The target, the bacterial FAD assembly factor SdhE: MSVEEVQNWRKRLIFRSWHRGTREMDLIMGSFADAHVPGFTEIDLEAYEVLLDTSDPDLYNWIAGVEQPPANLMTPLLEKLMAHQYTKG

The starting minibinder, 65 residues long: SIKERLRDFFYRQFKKSADYYYRKVVESGEFKSAEEILEYFKDAFNDEEFNEFKELINEFIELLQ

Co-folded model of the target and the binder:
């Protein structure tokens, strides 16, 4: 993939992160993306796109600690997202 | 049709997420003007892609009026 194509891919993923449809999910995902997506490898971008395709109720429940993600979806990237500064206190 | 071209554009850019954004633009009634749509998507695309999007949106909005 060209450098230009990868940068367009980053722009779209950051955009998708900020435009989830609720204020809380926009803030969680958007702030995470701003901090991390610019430094992602192509493997990370692929993994992050899979996370963004996950339903927001499921993502929110994992991030908030209401449920644990299935073991096959627990990746270092998802762990980093779950540790992201969304938690009160 | 313009709706078909806009849907095709969203599928090229967003793949699985395209229907969400298409319905938001075309069906939701959330946006009051072309300018609101363009501002919402201002950071989604590179310059060439945004110019194509702008032409599609302006054409779509003009046909509604």
């Amino acid at each position: 993939m060209s450098v230009e194509e990868v940068q367009n891919w980053r722009k779209r993923l950051i955009f998708r992160s900020w435009h989830r449809g609720t204020r809380e999910m926009d803030l969680i995902m958007g702030s995470f993306a701003d901090a991390h997506v610019p430094g992602f490898t192509e493997i990370d971008l692929e993994a992050y796109e899979v996370l963004l395709d996950t339903s927001d109720p499921d993502l929110y429940n994992w991030i908030a600690g209401v449920e644990q993600p299935p073991a096959n979806l627990m990746t270092p990237l998802l762990e980093k997202l779950m540790a992201h500064q969304y938690t009160k206190g | 049709s313009i709706k078909e071209r806009l849907r095709d554009f969203f599928y090229r850019q967003f793949k699985k997420s395209a229907d969400y954004y298409y319905r938001k633009v075309v069906e939701s009634g959330e946006f009051k003007s072309a300018e609101e749509i363009l501002e919402y998507f201002k950071d989604a695309f590179n310059d060439e892609e945004f110019n194509e999007f702008k032409e599609l949106i302006n054409e779509f909005i003009e046909l509604l009026q």

The site on SdhE was largely helical. It combined the aromatic ring of Phe15 with basic Lys11, Arg12 and Arg16, polar Asn8, acidic Glu49 and Asp53, and a loop carrying His19, Arg20 and Gly21. Nothing here was measured; all structures and binding effects were computational predictions. Each step mutated the best design so far, called the baseline.

## Step 1: position 40

Methionine was put in place of binder Tyr40, which lay against target Phe15 and His19. Predicted binding was weaker, and the starting design remained the baseline. The variant could not be placed reliably on the target; a flexible chain may have covered these rings less well than tyrosine.

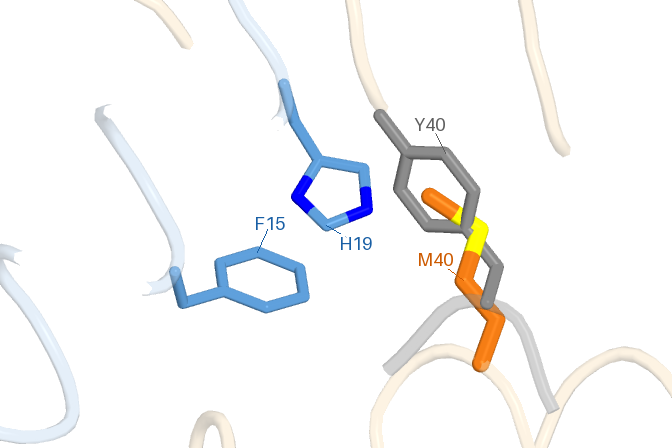
Methionine in place of Tyr40 near target Phe15 and His19, with the old side chain gray, the new one orange and target residues blue. The close-ups each come from a single predicted structure, whose polar contacts are dashed; the text goes by what most predictions agree on, which may be fewer bonds.

## Step 2: position 44

Valine went in place of Ala44, a binder loop residue resting on target Phe15. The mutation was computed to be strongly unfavorable and was dropped. No dependable binding arrangement emerged, possibly because a branched side chain needed more room than this spot offered.

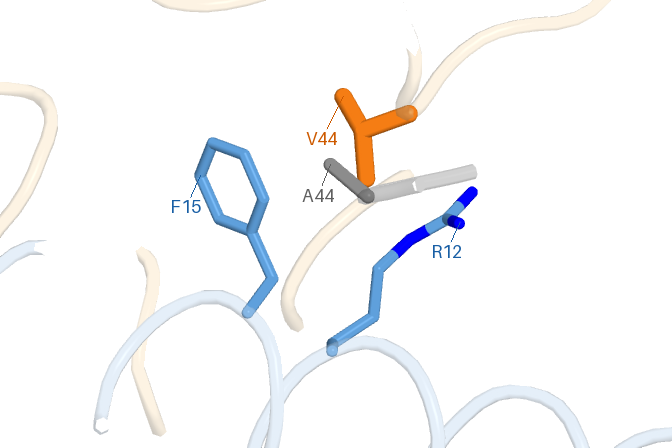
Valine in place of Ala44, with target Arg12 and Phe15.

## Step 3: positions 14 and 46

The binder received tryptophan in place of Phe14, which touched target Phe15 and Arg16, and leucine in place of Asn46, which hydrogen-bonded to target Asn8. The pair was inferior by the score and was discarded. Its placement was uncertain, and either added bulk or the loss of a polar group could have been responsible.

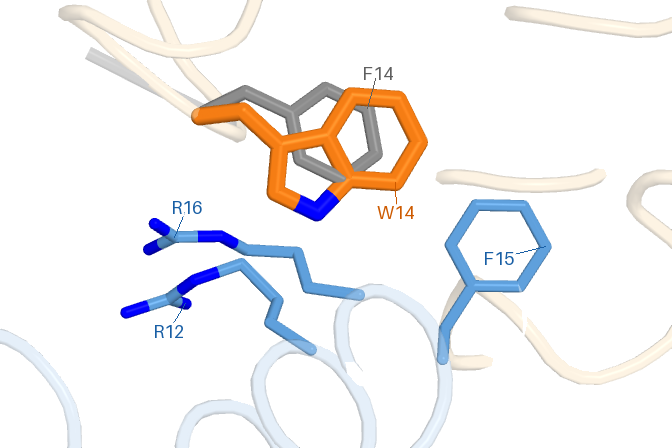
Tryptophan in place of Phe14, with target Arg12, Phe15 and Arg16.

## Step 4: positions 20 and 41

Asparagine in place of binder Tyr20 was combined with isoleucine in place of Phe41. The tyrosine had only grazed the target loop from His19 to Gly21, while the phenylalanine had pressed against target Phe15. The modelled interaction got weaker, so the baseline stood. No clear pose was found; losing either ring may have loosened the packing.

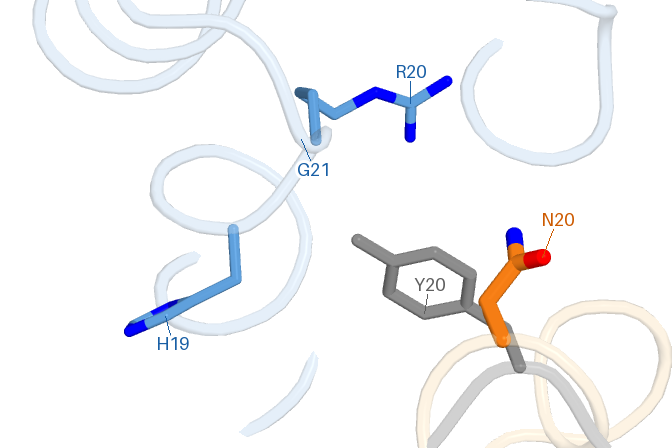
Asparagine in place of Tyr20, with target His19, Arg20 and Gly21.

## Step 5: position 14

Tryptophan in place of binder Phe14, the neighbor of target Phe15 and Arg16, was now tried alone. It was computed to be unfavorable and was not kept. The geometry was again unresolved, but this mutation needed no help from Leu46 to do harm, suggesting that the larger ring fitted poorly.

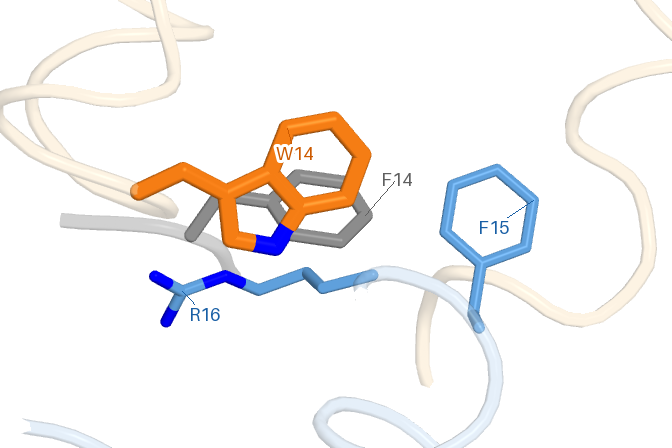
Tryptophan in place of Phe14, with target Phe15 and Arg16.

## Step 6: positions 44 and 46

This step put glutamine in place of binder Ala44 and leucine in place of Asn46, which had contacted target Phe15 and Asn8, respectively. Predicted binding was much weaker, and both were rejected. Although no trustworthy pose resulted and neither mutation was isolated, the outcome fitted the idea that position 44 had little spare room.

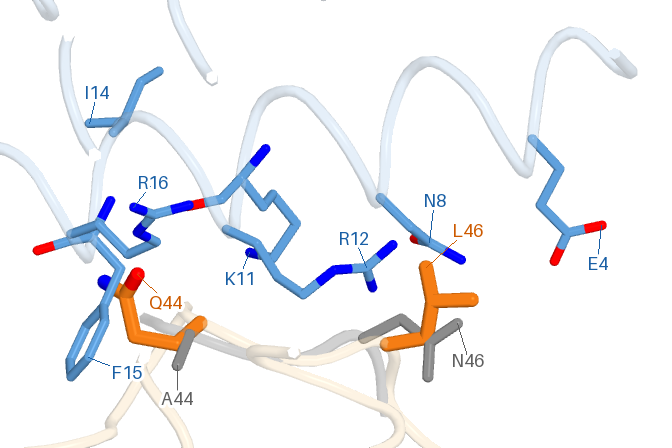
Glutamine in place of Ala44 and leucine in place of Asn46, laid onto the earlier pose, with target residues including Asn8, Lys11, Arg12 and Phe15.

## Step 7: positions 17 and 41

Valine went in place of binder Ser17, a hydrogen-bond partner of target Arg16, along with isoleucine in place of Phe41, which touched target Phe15. The variant was far inferior by the score and was set aside. It had no convincing placement. Valine's side chain cannot hydrogen-bond, which may have compounded any cost of removing the ring.

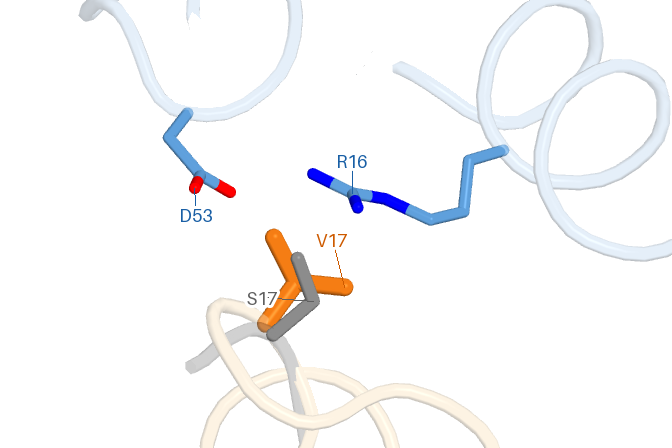
Valine in place of Ser17, laid onto the earlier pose, with target Arg16 and Asp53.

## Step 8: position 40

Histidine was tried in place of binder Tyr40, the ring beside target Phe15 and His19. The modelled interaction got weaker, leaving the starting design as the baseline. The new contacts were uncertain. Taken with the methionine result, this suggested that the position suited a large aromatic surface.

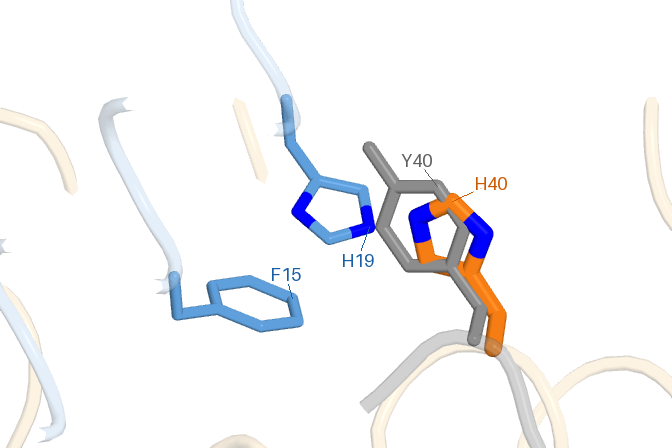
Histidine in place of Tyr40, with target Phe15 and His19.

## Step 9: positions 17 and 21

Aspartate in place of binder Ser17 came with phenylalanine in place of Tyr21. The serine had hydrogen-bonded to target Arg16; the tyrosine had touched target Phe15 and Arg16 and hydrogen-bonded to the backbone of His19. Predicted binding was much stronger, and the pair entered the baseline.

Asp17 formed salt bridges with target Arg16 and Arg20, while Phe21 settled against target Phe15 and His19. Elsewhere, binder Tyr20 met target Gly21, binder Phe45 gained a backbone hydrogen bond with target Lys11, and binder Asn46 lost a hydrogen bond to target Asn8. A carboxylate plausibly suited the neighboring arginines, and a nonpolar ring the aromatic patch, but their contributions were not separated.

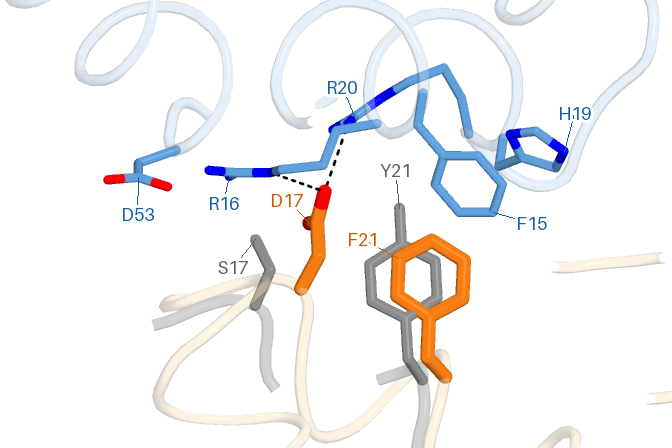
Aspartate in place of Ser17 and phenylalanine in place of Tyr21, with target Phe15, Arg16, His19, Arg20 and Asp53.

## Step 10: position 16

Glycine was put in place of Lys16, a binder loop residue lying against target Asp53. This proved superior by the score and was carried forward. Gly16 made a backbone hydrogen bond with that aspartate. Target Arg16 gained a backbone hydrogen bond with binder Phe14 and packing from Asp17, although binder Tyr20 lost its packing with target Gly21. Glycine's flexibility may have let the loop sit more snugly.

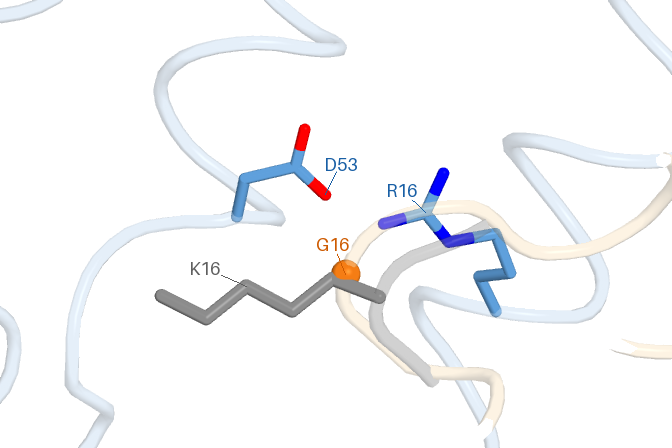
Glycine in place of Lys16, with target Arg16 and Asp53.

## Step 11: positions 45 and 46

The binder took glutamate in place of Phe45 and serine in place of Asn46, which had backbone hydrogen bonds with target Lys11 and Asn8, respectively. Predicted binding was essentially unchanged, and neither was adopted. Glu45 kept the backbone bond and touched target Arg12, while Ser46 hydrogen-bonded to Asn8. Binder Gln13 lost a hydrogen bond to Arg12 and Phe14 lost its packing there, perhaps offsetting any gain.

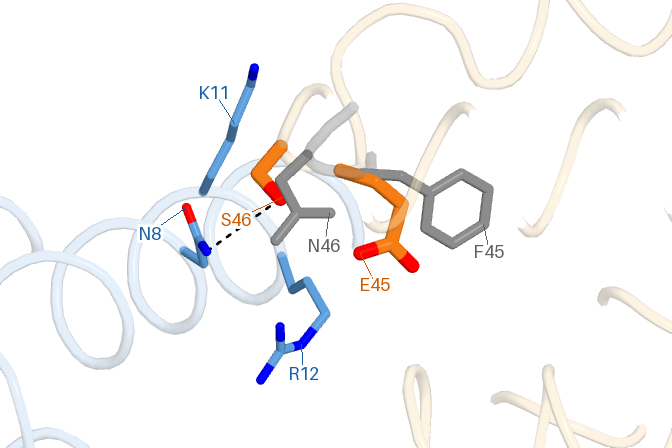
Glutamate in place of Phe45 and serine in place of Asn46, with target Asn8, Lys11 and Arg12.

## Step 12: positions 45 and 49

Tryptophan went in place of binder Phe45, the backbone partner of target Lys11, and tyrosine in place of binder Glu49, which hydrogen-bonded to target Asn8 and formed a salt bridge with Arg12. The pair was computed to be roughly neutral, so the baseline stayed. Trp45 kept the backbone bond and touched target Asn8 and Arg12, while Tyr49 lay against Asn8. New packing and a backbone bond between binder Ala44 and Arg12 may have balanced the loss of the salt bridge and other contacts with that arginine.

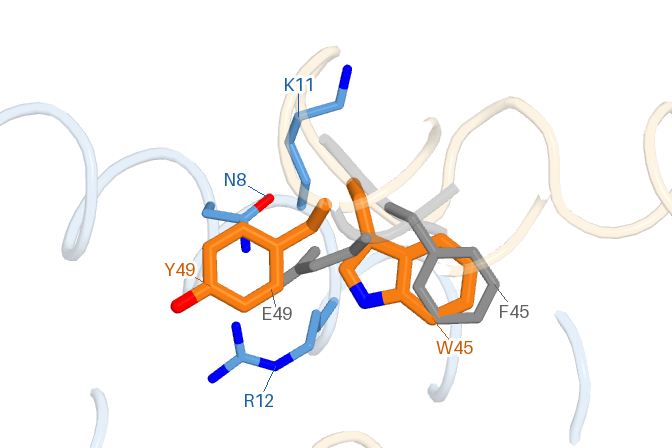
Tryptophan in place of Phe45 and tyrosine in place of binder Glu49, with target Asn8, Lys11 and Arg12.

## Step 13: positions 13 and 14

Aspartate in place of binder Gln13 was paired with glutamine in place of Phe14. Gln13 had hydrogen-bonded to target Arg12, and Phe14 had touched target Arg12, Phe15 and Arg16. The modelled interaction got much weaker, and the pair was dropped. No reliable complex emerged; an acid near an arginine evidently did not guarantee a gain, perhaps because the hydrophobic ring was gone.

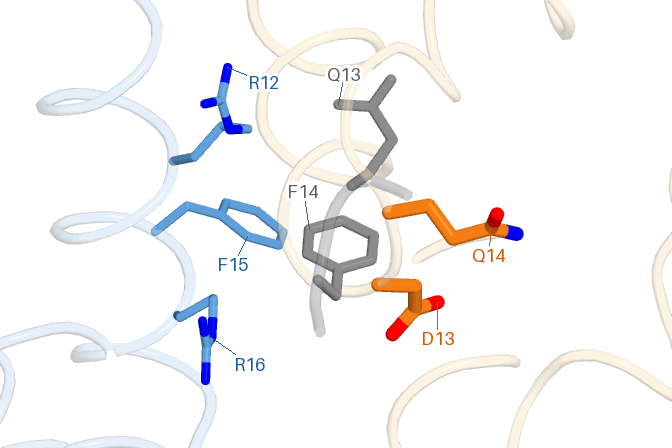
Aspartate in place of Gln13 and glutamine in place of Phe14, with target Arg12, Phe15 and Arg16.

## Step 14: positions 14 and 20

Next came aspartate in place of binder Phe14, which sat among target Arg12, Phe15 and Arg16, and histidine in place of Tyr20, which brushed the target's His19 loop. By the score this was far inferior, and the baseline held. The pose was undetermined. Every variant lacking Phe14 had fared worse, suggesting that its size and nonpolar character mattered, though His20 may have contributed here.

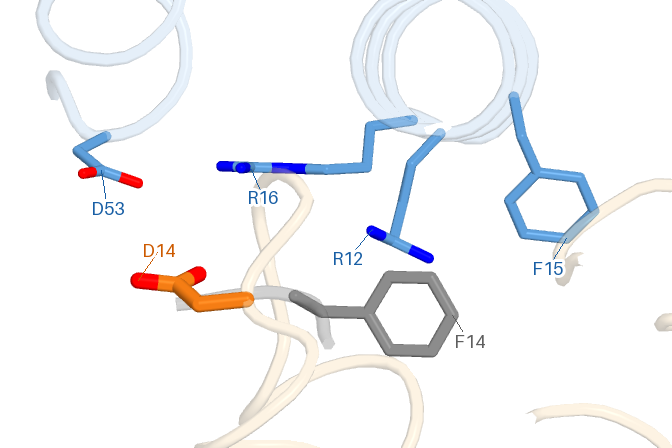
Aspartate in place of Phe14, laid onto the earlier pose, with target Arg12, Phe15, Arg16 and Asp53.

## Step 15: positions 13 and 46

Methionine in place of binder Gln13 accompanied glycine in place of Asn46. The old residues had packed and hydrogen-bonded with target Arg12 and Asn8, respectively. The combination was computed to be favorable and became the baseline.

Met13 retained the packing and backbone bond with Arg12, without the side-chain hydrogen bond, while Gly46 only skimmed target Asn8 and Lys11. Binder Glu49 gained packing against Asn8, and Phe14 lost it against Arg12. These contacts did not readily explain the gain.

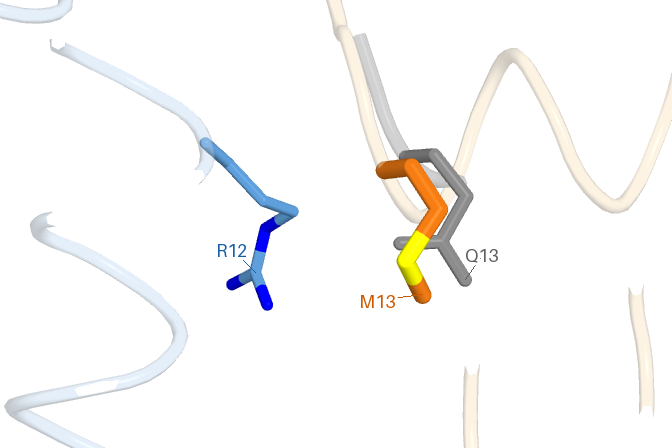
Methionine in place of Gln13, with target Arg12.

## Step 16: position 58

Tyrosine was put in place of binder Asn58, which had no persistent contact with the target. Predicted binding stayed about the same, and the mutation was not kept. Tyr58 made no lasting contact either, probably explaining the indifference.

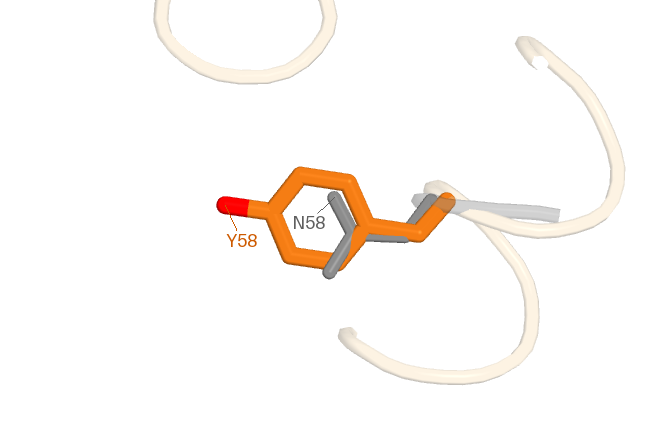
Tyrosine in place of Asn58, with no target residue near enough to draw.

## The resulting design

The best design came from step 15. It carried Met13, Gly16, Asp17, Phe21 and Gly46, had a confidently modelled interface, and was far superior to the start by the score.

Its sequence: SIKERLRDFFYRMFKGDADYFYRKVVESGEFKSAEEILEYFKDAFGDEEFNEFKELINEFIELLQ

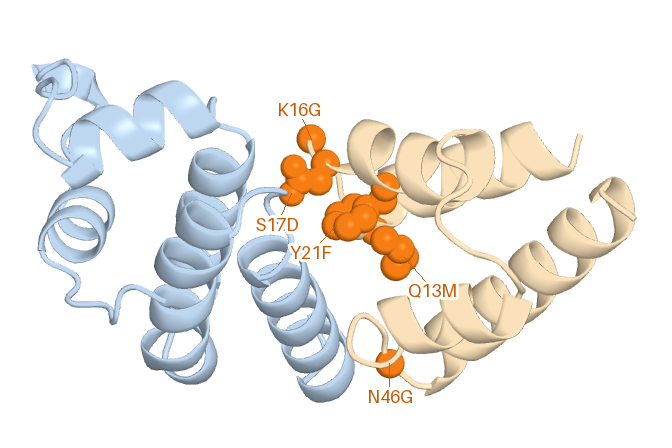
The final complex, with the target pale blue, the binder pale orange and side chains that differed from the start as orange spheres.

The predictions favored a hydrophobic cluster around target Phe15, built from binder Phe14, Phe21, Tyr40, Phe41 and a small Ala44. Beside it, they favored an acid at binder position 17 facing target Arg16 and Arg20, introduced together with Phe21, and glycine at 16 near target Asp53. Binder Met13 and Glu49 engaged target Arg12, while position 45 kept its backbone bond with target Lys11 across quite different side chains.

The predictions argued against enlarging Ala44, exchanging Tyr40 for methionine or histidine, or making Phe14 bulkier or polar. Variants with isoleucine at 41 also fared poorly, though that change, like the polar ones at 14, was only tested alongside other mutations.